Interviewer: The target is a DUF3168 domain-containing protein from Selenomonadaceae.

Its sequence is: MSVLSEVYQSLKASADVTSLLAEGRKSIYHGWSKDAGSYPVLIYGIAADVPHITADNREVSHFVTIRIHIVTKNGAFTKLFHAVNAAMVNLGYMRKMCNEVNDDDLRIMICDYTISKKVEE

The starting nanobody, numbered sequentially along the chain, is: QVQLQESGGGLVQAGGSLRLSCAASGSTSSIKAMGWYRQAPGKEREQVAGINSSGMTMYADSVKGRFTISRDNDTVYLQMNSLKPEDTAVYYCAASFRFYFRRESDIDYWGQGTQVTVSS

Modelled complex:
């Protein structure tokens, strides 16, 4: 199962996450969506994939960074942030940063989560 | 005060590839997202792909898995693989002050367009 699929399944499976989203699991998007009409929503994607450990001039593991946007109109992030954070920590991710930005009528929290993954053949 | 210059269009056979480039110049510090729209003859202009300053991307369903958007500073690229005749259109670079552009009214600057023609 791909990294993106694992993230989606974890977020979708969390009732604490989906109960806070405007349309439940349908409000979880890979990449931004022109179709989002109700908030809050989650948008996720890969922000980085870089070497971690090499052996014999060959990469054996890599850091993957997942970026999650928690997108609201009212800026009430606390419960959803904790739910998303718990789901990502349960997958083994470490949170690297979170900050807030505004985009017109949207209030957005951007959080990065990093994990070390083995390179598969 | 922002100029967008497209390049890389042309004629290609079905199944082929093209890479479009769009360089932004001028007062670019306020641009938060860039991307591509396309317009085929007799059709409405449609969104193809986008990338914002946080690296989050968007693709139209019709191009997912075939097209890849990327960014290097103020230049955005669209790698188009497995091209089909229905991809024939004028491709417009777009830039926005918004993090997400979801409709044409979100676009602050447009390029002149570059023709992509895919022959069978």
């Amino acid at each position: 199962m791909s990294v993106l699929s694992e993230v989606y399944q974890s977020l979708k499976a969390s009732a604490d996450v989906t109960s806070l989203l405007a349309e439940g699991r349908k409000s979880i998007y890979h990449g931004w969506s022109k179709d989002a009409g109700s908030y809050p929503v989650l948008i996720y994607g890969i922000a980085a994939d870089v070497p971690h450990i090499t052996a014999d001039n060959r990469e054996v593991s890599h850091f993957v960074t997942i970026r999650i946007h928690i997108v609201t109109k009212n800026g009430a992030f606390t419960k959803l942030f904790h739910a998303v954070n718990a789901a990502m920590v349960n997958l083994g991710y470490m949170r690297k940063m979170c900050n807030e930005v505004n985009d017109d009528d949207l209030r957005i929290m951007i959080c990065d989560y990093t994990i070390s993954k083995k390179v598969e053949e | 005060q922002v100029q967008l210059q497209e390049s890389g269009g042309g004629l290609v056979q079905a199944g082929g590839s093209l890479r479009l480039s769009c360089a932004a110049s001028g007062s670019t510090s306020s641009i938060k997202a860039m991307g591509w729209y396309r317009q085929a003859p007799g059709k409405e202009r449609e969104q193809v792909a986008g990338i914002n300053s946080s690296g989050m991307t968007m693709y139209a369903d019709s191009v997912k898995g075939r097209f890849t958007i990327s960014r290097d500073n103020d230049t955005v690229y669209l790698q188009m693989n497995s091209l089909k005749p229905e991809d024939t259109a004028v491709y417009y670079c777009a830039a926005s002050f918004r993090f997400y552009f979801r409709r044409e009214s979100d676009i602050d600057y447009w390029g002149q367009g570059t023709q992509v023609t895919v022959s069978s």

Designer: Every structure and outcome here is computed, not measured in an assay.

Interviewer: How does the M58F/Y100Q/F101I/R102E variant bind compared with the starting design, our first template?

Designer: It is predicted to bind more weakly, with no reliable pose. In the template, binder Met58, Tyr100 and Phe101 gather around target Trp32, while binder Arg102 lies against target Lys34 and hydrogen-bonds to Tyr39. Removing aromatic rings and reversing a charge could disrupt this patch, but no single mutation can be blamed.

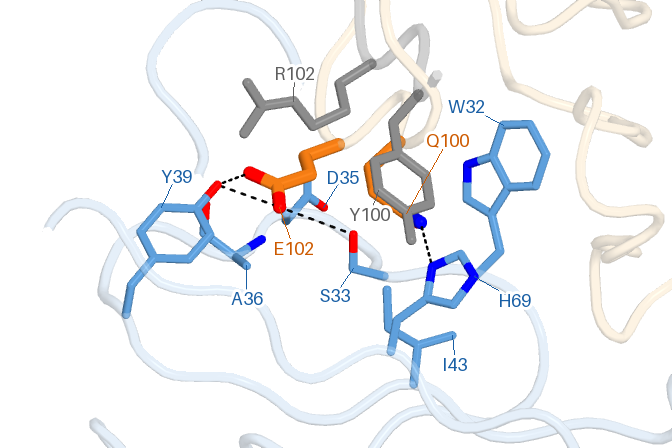
Y100Q and R102E near target Trp32, Tyr39 and His69, with old side chains gray, new ones orange and target residues blue. In every panel, a dashed line is a polar contact in that particular model; some don't hold up in repeat predictions, and the text doesn't count them.

Interviewer: What's the effect of G50L/I51D/T57R/F99R on binding?

Designer: Negative, as predicted, and the pose is uncertain. The binder gives up Phe99, which rests against target His69, Val101, Asp103 and Ile110. Arginine may suit that partly nonpolar surface poorly, though new bulk and charge at binder positions 50 and 51, which only graze target Trp32, could also matter.

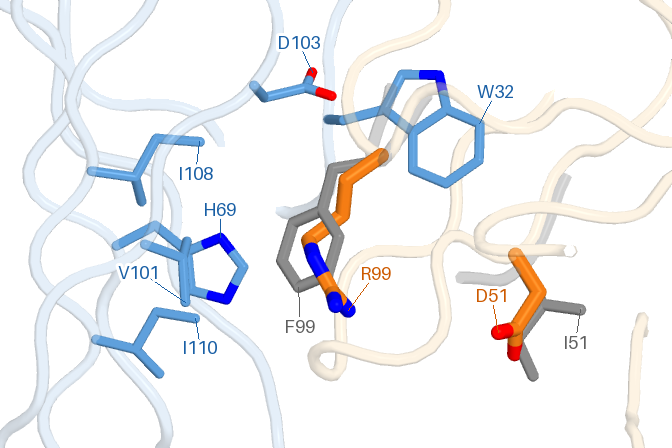
F99R and I51D laid onto the template's pose, near target Trp32, His69, Asp103 and Ile110.

Interviewer: Evaluate the effect of K32T/T57D/F97H/R102K on affinity.

Designer: No discernible effect is predicted, so the template stays. Binder Asp57 keeps threonine's backbone hydrogen bond to target Trp32. Binder Lys102, long and positive like arginine, retains target Lys34 and Tyr39 and adds a hydrogen bond to the Ala36 backbone. Binder positions 32 and 97 make little or no contact either way. Binder Arg98 gains a salt bridge to target Asp103, without net benefit.

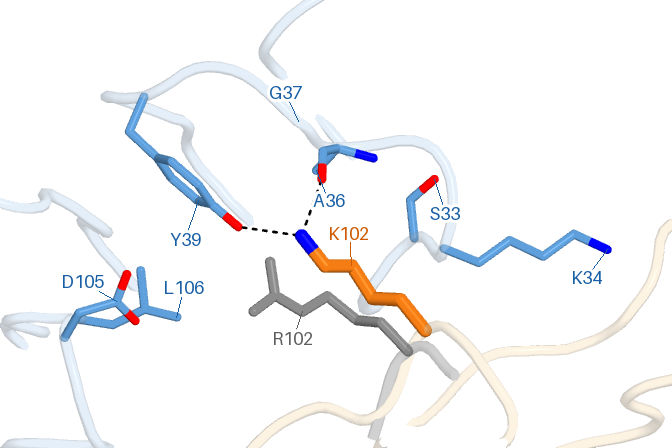
R102K beside target Lys34, Ala36 and Tyr39.

Interviewer: How does F101I alone compare with the template?

Designer: It is predicted to bind more tightly and becomes the template. Binder Phe101 has packing and a backbone hydrogen bond with target Trp32, whereas isoleucine only brushes Trp32 and Lys34. But binder Tyr100 now reaches target Val71, and binder Arg102 trades target Lys34 for Leu106 and a salt bridge with Asp105. The smaller side chain may let its CDR3 neighbours settle better.

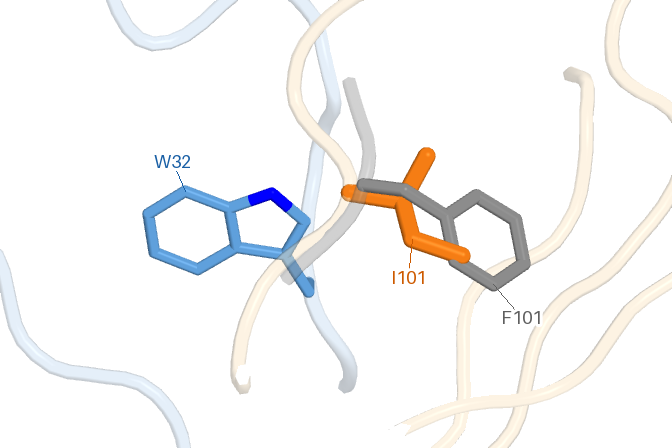
F101I beside target Trp32.

Interviewer: What does M56I do to binding?

Designer: Negative, by prediction. Binder Met56, in CDR2, stretches across target Gly31, Ile43, Tyr44, Arg67 and His69. Isoleucine keeps Gly31 and His69 and picks up Trp32, but loses the others. A shorter, branched chain seems less able to reach across these strands.

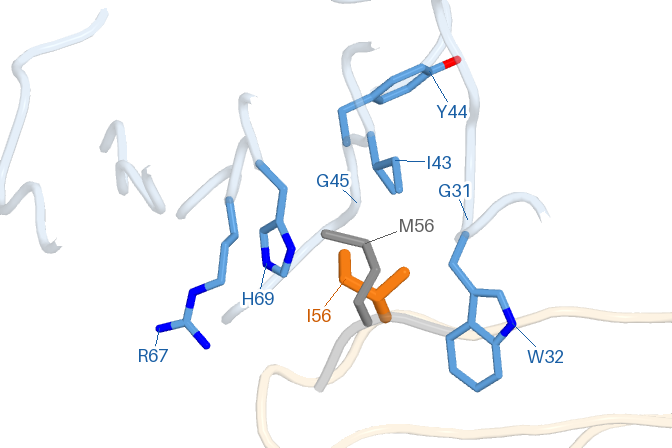
M56I among target Gly31, Trp32, Ile43, Tyr44, Arg67 and His69.

Interviewer: How does F99M affect affinity?

Designer: Predicted affinity increases, and the mutation is carried forward. Binder Met99 keeps the packing and backbone hydrogen bond with target Asp103, while losing the ring's contacts with His69 and Ile110. Elsewhere, binder Met58 gains target Lys34, and binder Tyr100 loses target Val71. These contacts don't readily explain the improvement.

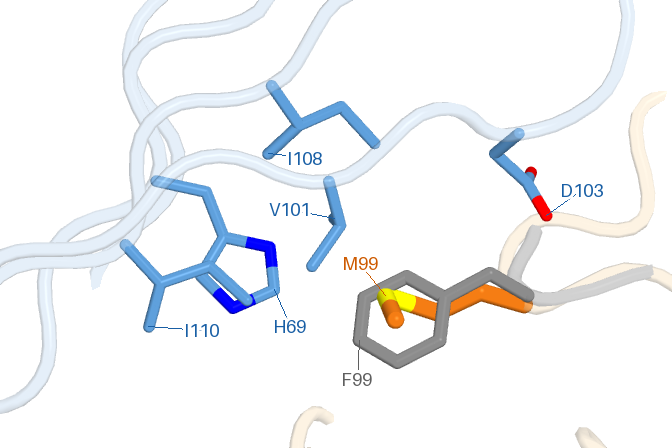
F99M near target His69, Asp103 and Ile110.

Interviewer: Describe how N52Y/S54N/T57L/Y100F binds compared with the template.

Designer: Far more weakly, the prediction says, with no dependable placement. In the template, binder Ser54 and Tyr100 both hydrogen-bond to target His69, and binder Asn52 sits against target Trp32. Both hydroxyls disappear and position 52 grows much larger. Lost polar bonds and crowding are plausible causes, which this variant can't separate.

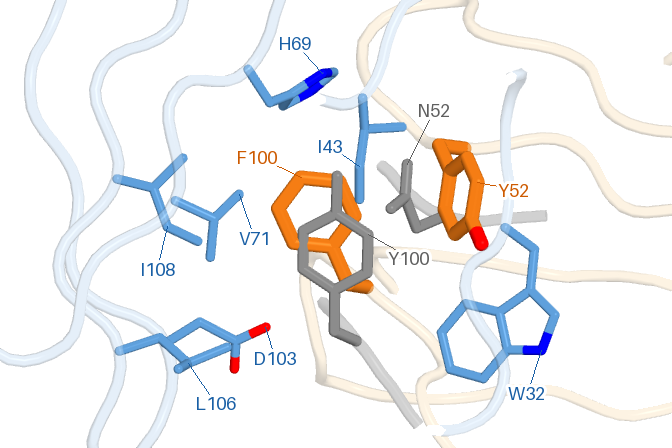
Y100F and N52Y near target Trp32, Ile43 and His69.

Interviewer: What's the effect of I51L/S54N/T57V/R102K, briefly?

Designer: Strongly negative in the prediction, and the new contacts can't be trusted. Binder Ser54 normally bonds to target His69 and, through its backbone, Arg67, while binder Arg102 forms salt bridges with target Asp104 and Asp105. Lysine keeps that charge and is tolerated in an earlier combination, so suspicion leans toward the CDR2 mutations.

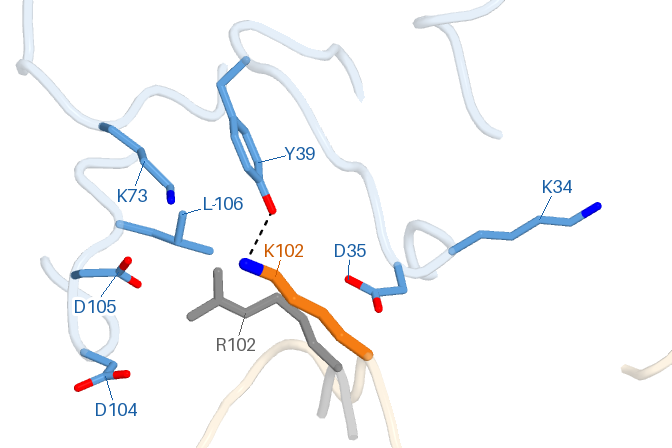
R102K near target Lys34, Lys73, Asp104 and Asp105.

Interviewer: Evaluate S54K/M58L/M99Y/R102F for affinity.

Designer: Computed affinity decreases sharply, and no convincing pose emerges. Phenylalanine cannot replace binder Arg102's salt bridges to the target's acidic loop. Lysine at binder position 54 would also bring positive charge near target Arg67. Either could hurt, as could replacing the methionines that touch target Trp32, Lys34 and Asp103.

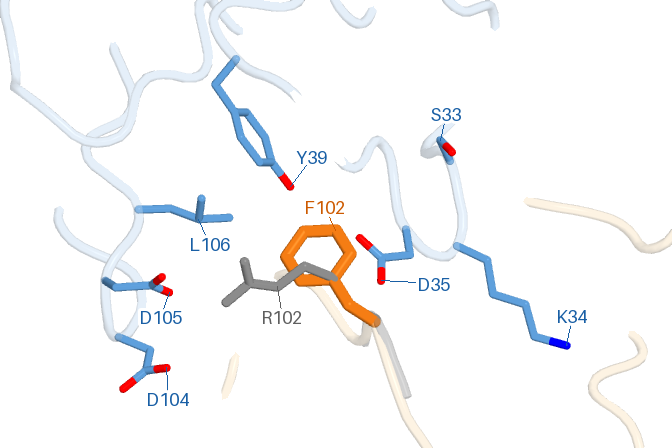
R102F laid onto the template's pose, near target Lys34, Asp104, Asp105 and Leu106.

Interviewer: How does N52F/S54Q/R102Y/R103D bind relative to the template?

Designer: It is expected to bind much more weakly, and its pose is unresolved. Binder Arg103 only skims target Lys34 and Asp35, but replacing both arginines makes CDR3 considerably more negative near target Asp104 and Asp105. The larger CDR2 residues might also crowd target Trp32 and His69.

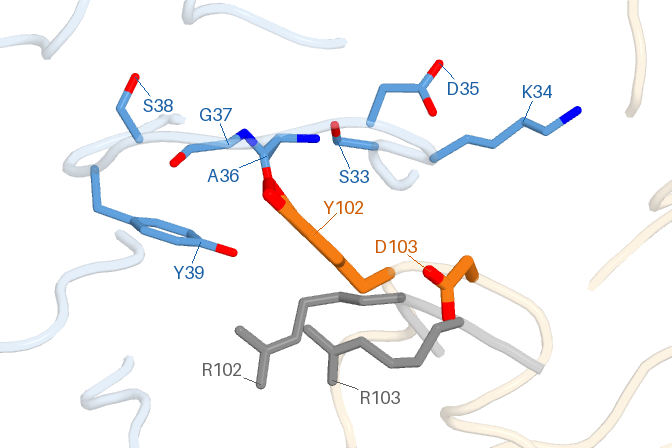
R102Y and R103D near target Lys34, Asp35 and Tyr39.

Interviewer: What's the effect of M56I now that the template carries Met99?

Designer: Negative again, as modelled. Binder Ile56 touches target Gly31, Trp32 and His69, but gives up methionine's contacts with Ile43, Tyr44 and Arg67. The same loss in both backgrounds supports the idea that reach is useful here.

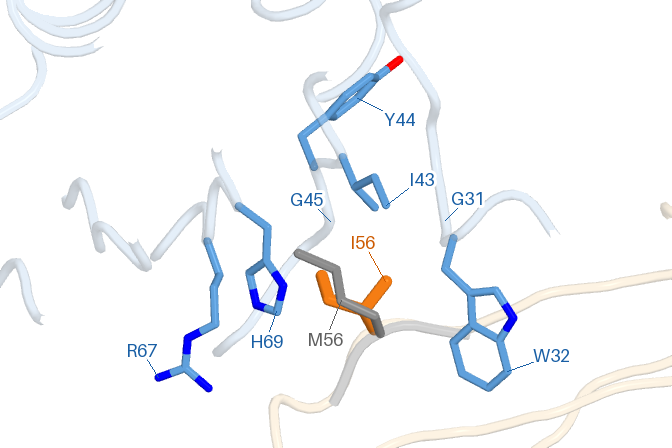
M56I near target Trp32, Ile43, Tyr44, Arg67 and His69.

Interviewer: What does T28I/M56I/I107V/D108K do to affinity?

Designer: Predicted affinity increases, and the whole set enters the template. Binder Ile56 still loses target Ile43 and Tyr44, but keeps Arg67 and His69 and adds Gly31. Binder positions 28, 107 and 108 have no persistent target contact before or after.

New salt bridges appear elsewhere, from binder Lys32 to target Asp103 and from binder Arg98 to target Asp103 and Asp105. Binder Arg102 escapes the like charge of target Lys73 but loses its bridge to Asp104, and binder Tyr100 loses a backbone bond to target Asp103. D108K may help by making the binder more positive toward this acidic stretch, though no variant isolates it. Since M56I fares worse alone, it may simply be carried by its companions.

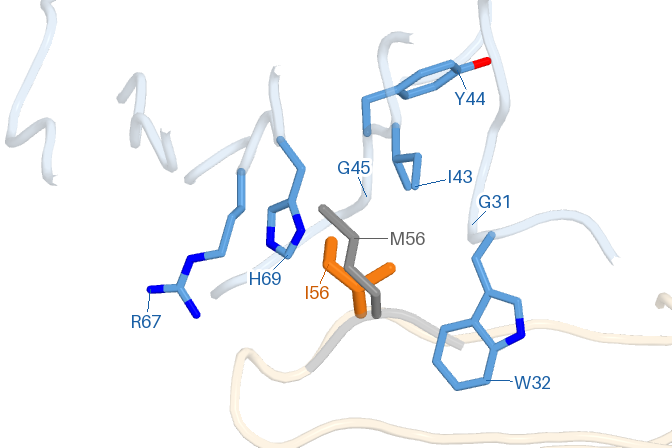
M56I near target Gly31, Arg67 and His69.

Interviewer: Describe how T57N binds compared with that template.

Designer: It is predicted to bind far more weakly. Threonine and asparagine at binder position 57 make the same backbone-to-backbone hydrogen bond with target Trp32, so the contacts don't explain the drop.

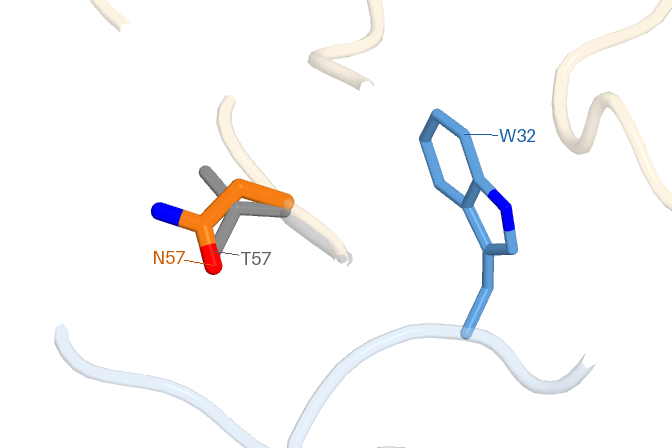
T57N beside target Trp32.

Interviewer: And the effect of Y100D, in brief?

Designer: Strongly negative, by prediction, with no credible pose. Binder Tyr100 nestles among target Trp32, Ile43, His69, Val71, Leu106 and Ile108, and hydrogen-bonds to His69. Aspartate would probably leave that largely hydrophobic pocket unfilled while introducing a charge that is costly to bury.

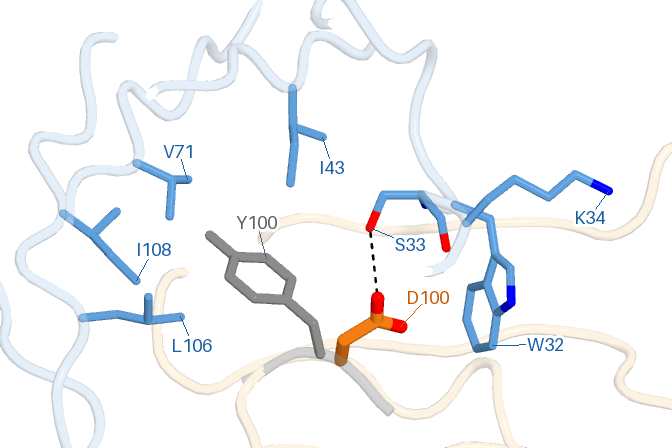
Y100D among target Trp32, Ile43, Val71, Leu106 and Ile108.

Interviewer: Evaluate the effect of Y100H on affinity.

Designer: Modelled affinity falls steeply, and the binder again can't be placed reliably. Histidine is aromatic, but smaller and more polar than tyrosine. A ring alone seems insufficient: it may need to fill the pocket and also reach target His69 with a hydroxyl.

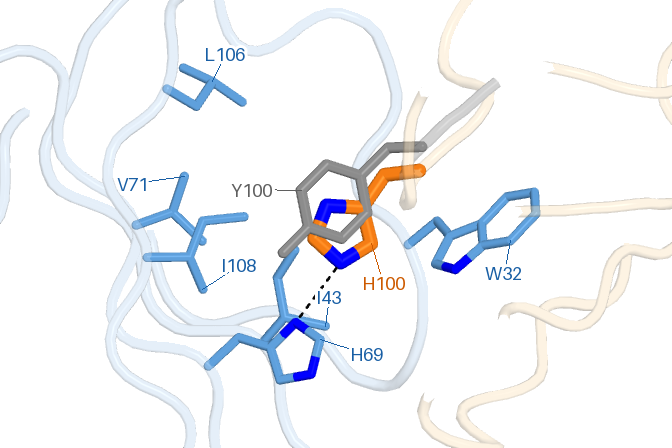
Y100H among target Trp32, Ile43, His69 and Val71.

Interviewer: How does T57Y bind compared with the template?

Designer: Much more weakly, according to the prediction. Binder Tyr57 preserves threonine's backbone bond to target Trp32, so again the contacts offer no explanation. Aspartate is tolerated here in an earlier combination, so threonine may not be the only option.

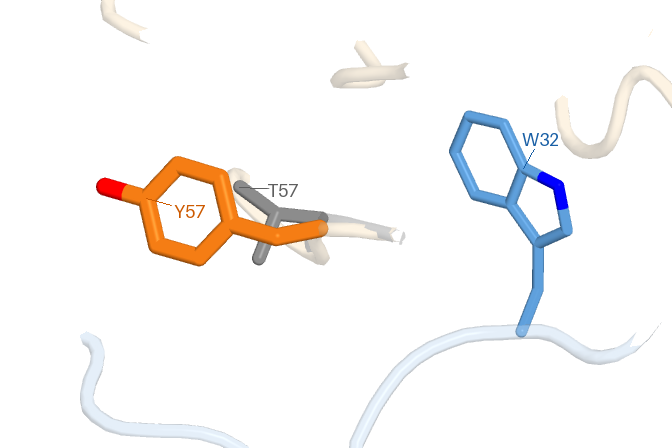
T57Y beside target Trp32.

Interviewer: Which design comes out best overall?

Designer: The one carrying T28I/M56I/F99M/F101I/I107V/D108K. It is predicted to bind far better than the start, with a confidently modelled interface.

Its sequence is: QVQLQESGGGLVQAGGSLRLSCAASGSISSIKAMGWYRQAPGKEREQVAGINSSGITMYADSVKGRFTISRDNDTVYLQMNSLKPEDTAVYYCAASFRMYIRRESDVKYWGQGTQVTVSS

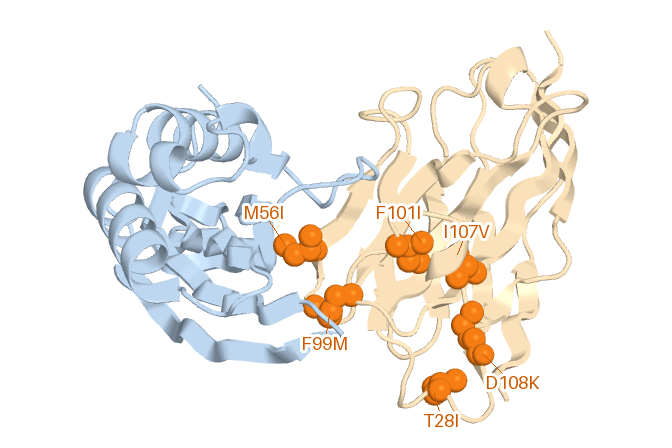
The whole final complex, target pale blue and binder pale orange, with side chains that differ from the start as orange spheres.

Interviewer: What does this target want from a binder?

Designer: The predictions favor tyrosine at binder position 100, filling the hydrophobic pocket beside target Trp32 and bonding to His69. On either side, they prefer methionine at 99 and isoleucine at 101 to phenylalanine. They also appear to favor positive side chains nearby: binder Lys32 and Arg98 pair with the target's acidic run from Asp103 to Asp105, while binder Arg102 meets target Lys34 and Tyr39.

In CDR2, the favored design has Asn52 and Met58 against target Trp32, Thr57 pairing with that tryptophan's backbone, and a small, polar Ser54 bonding to target Arg67 and His69. Binder position 56 supplies hydrophobic packing, with methionine preferred whenever it is compared directly with isoleucine.

The predictions most clearly argue against aspartate or histidine at binder position 100 and asparagine or tyrosine at 57. Enlarging binder residues 52 and 54 or removing the positive charge at 102 also looks unfavorable, though that evidence comes only from combined mutations.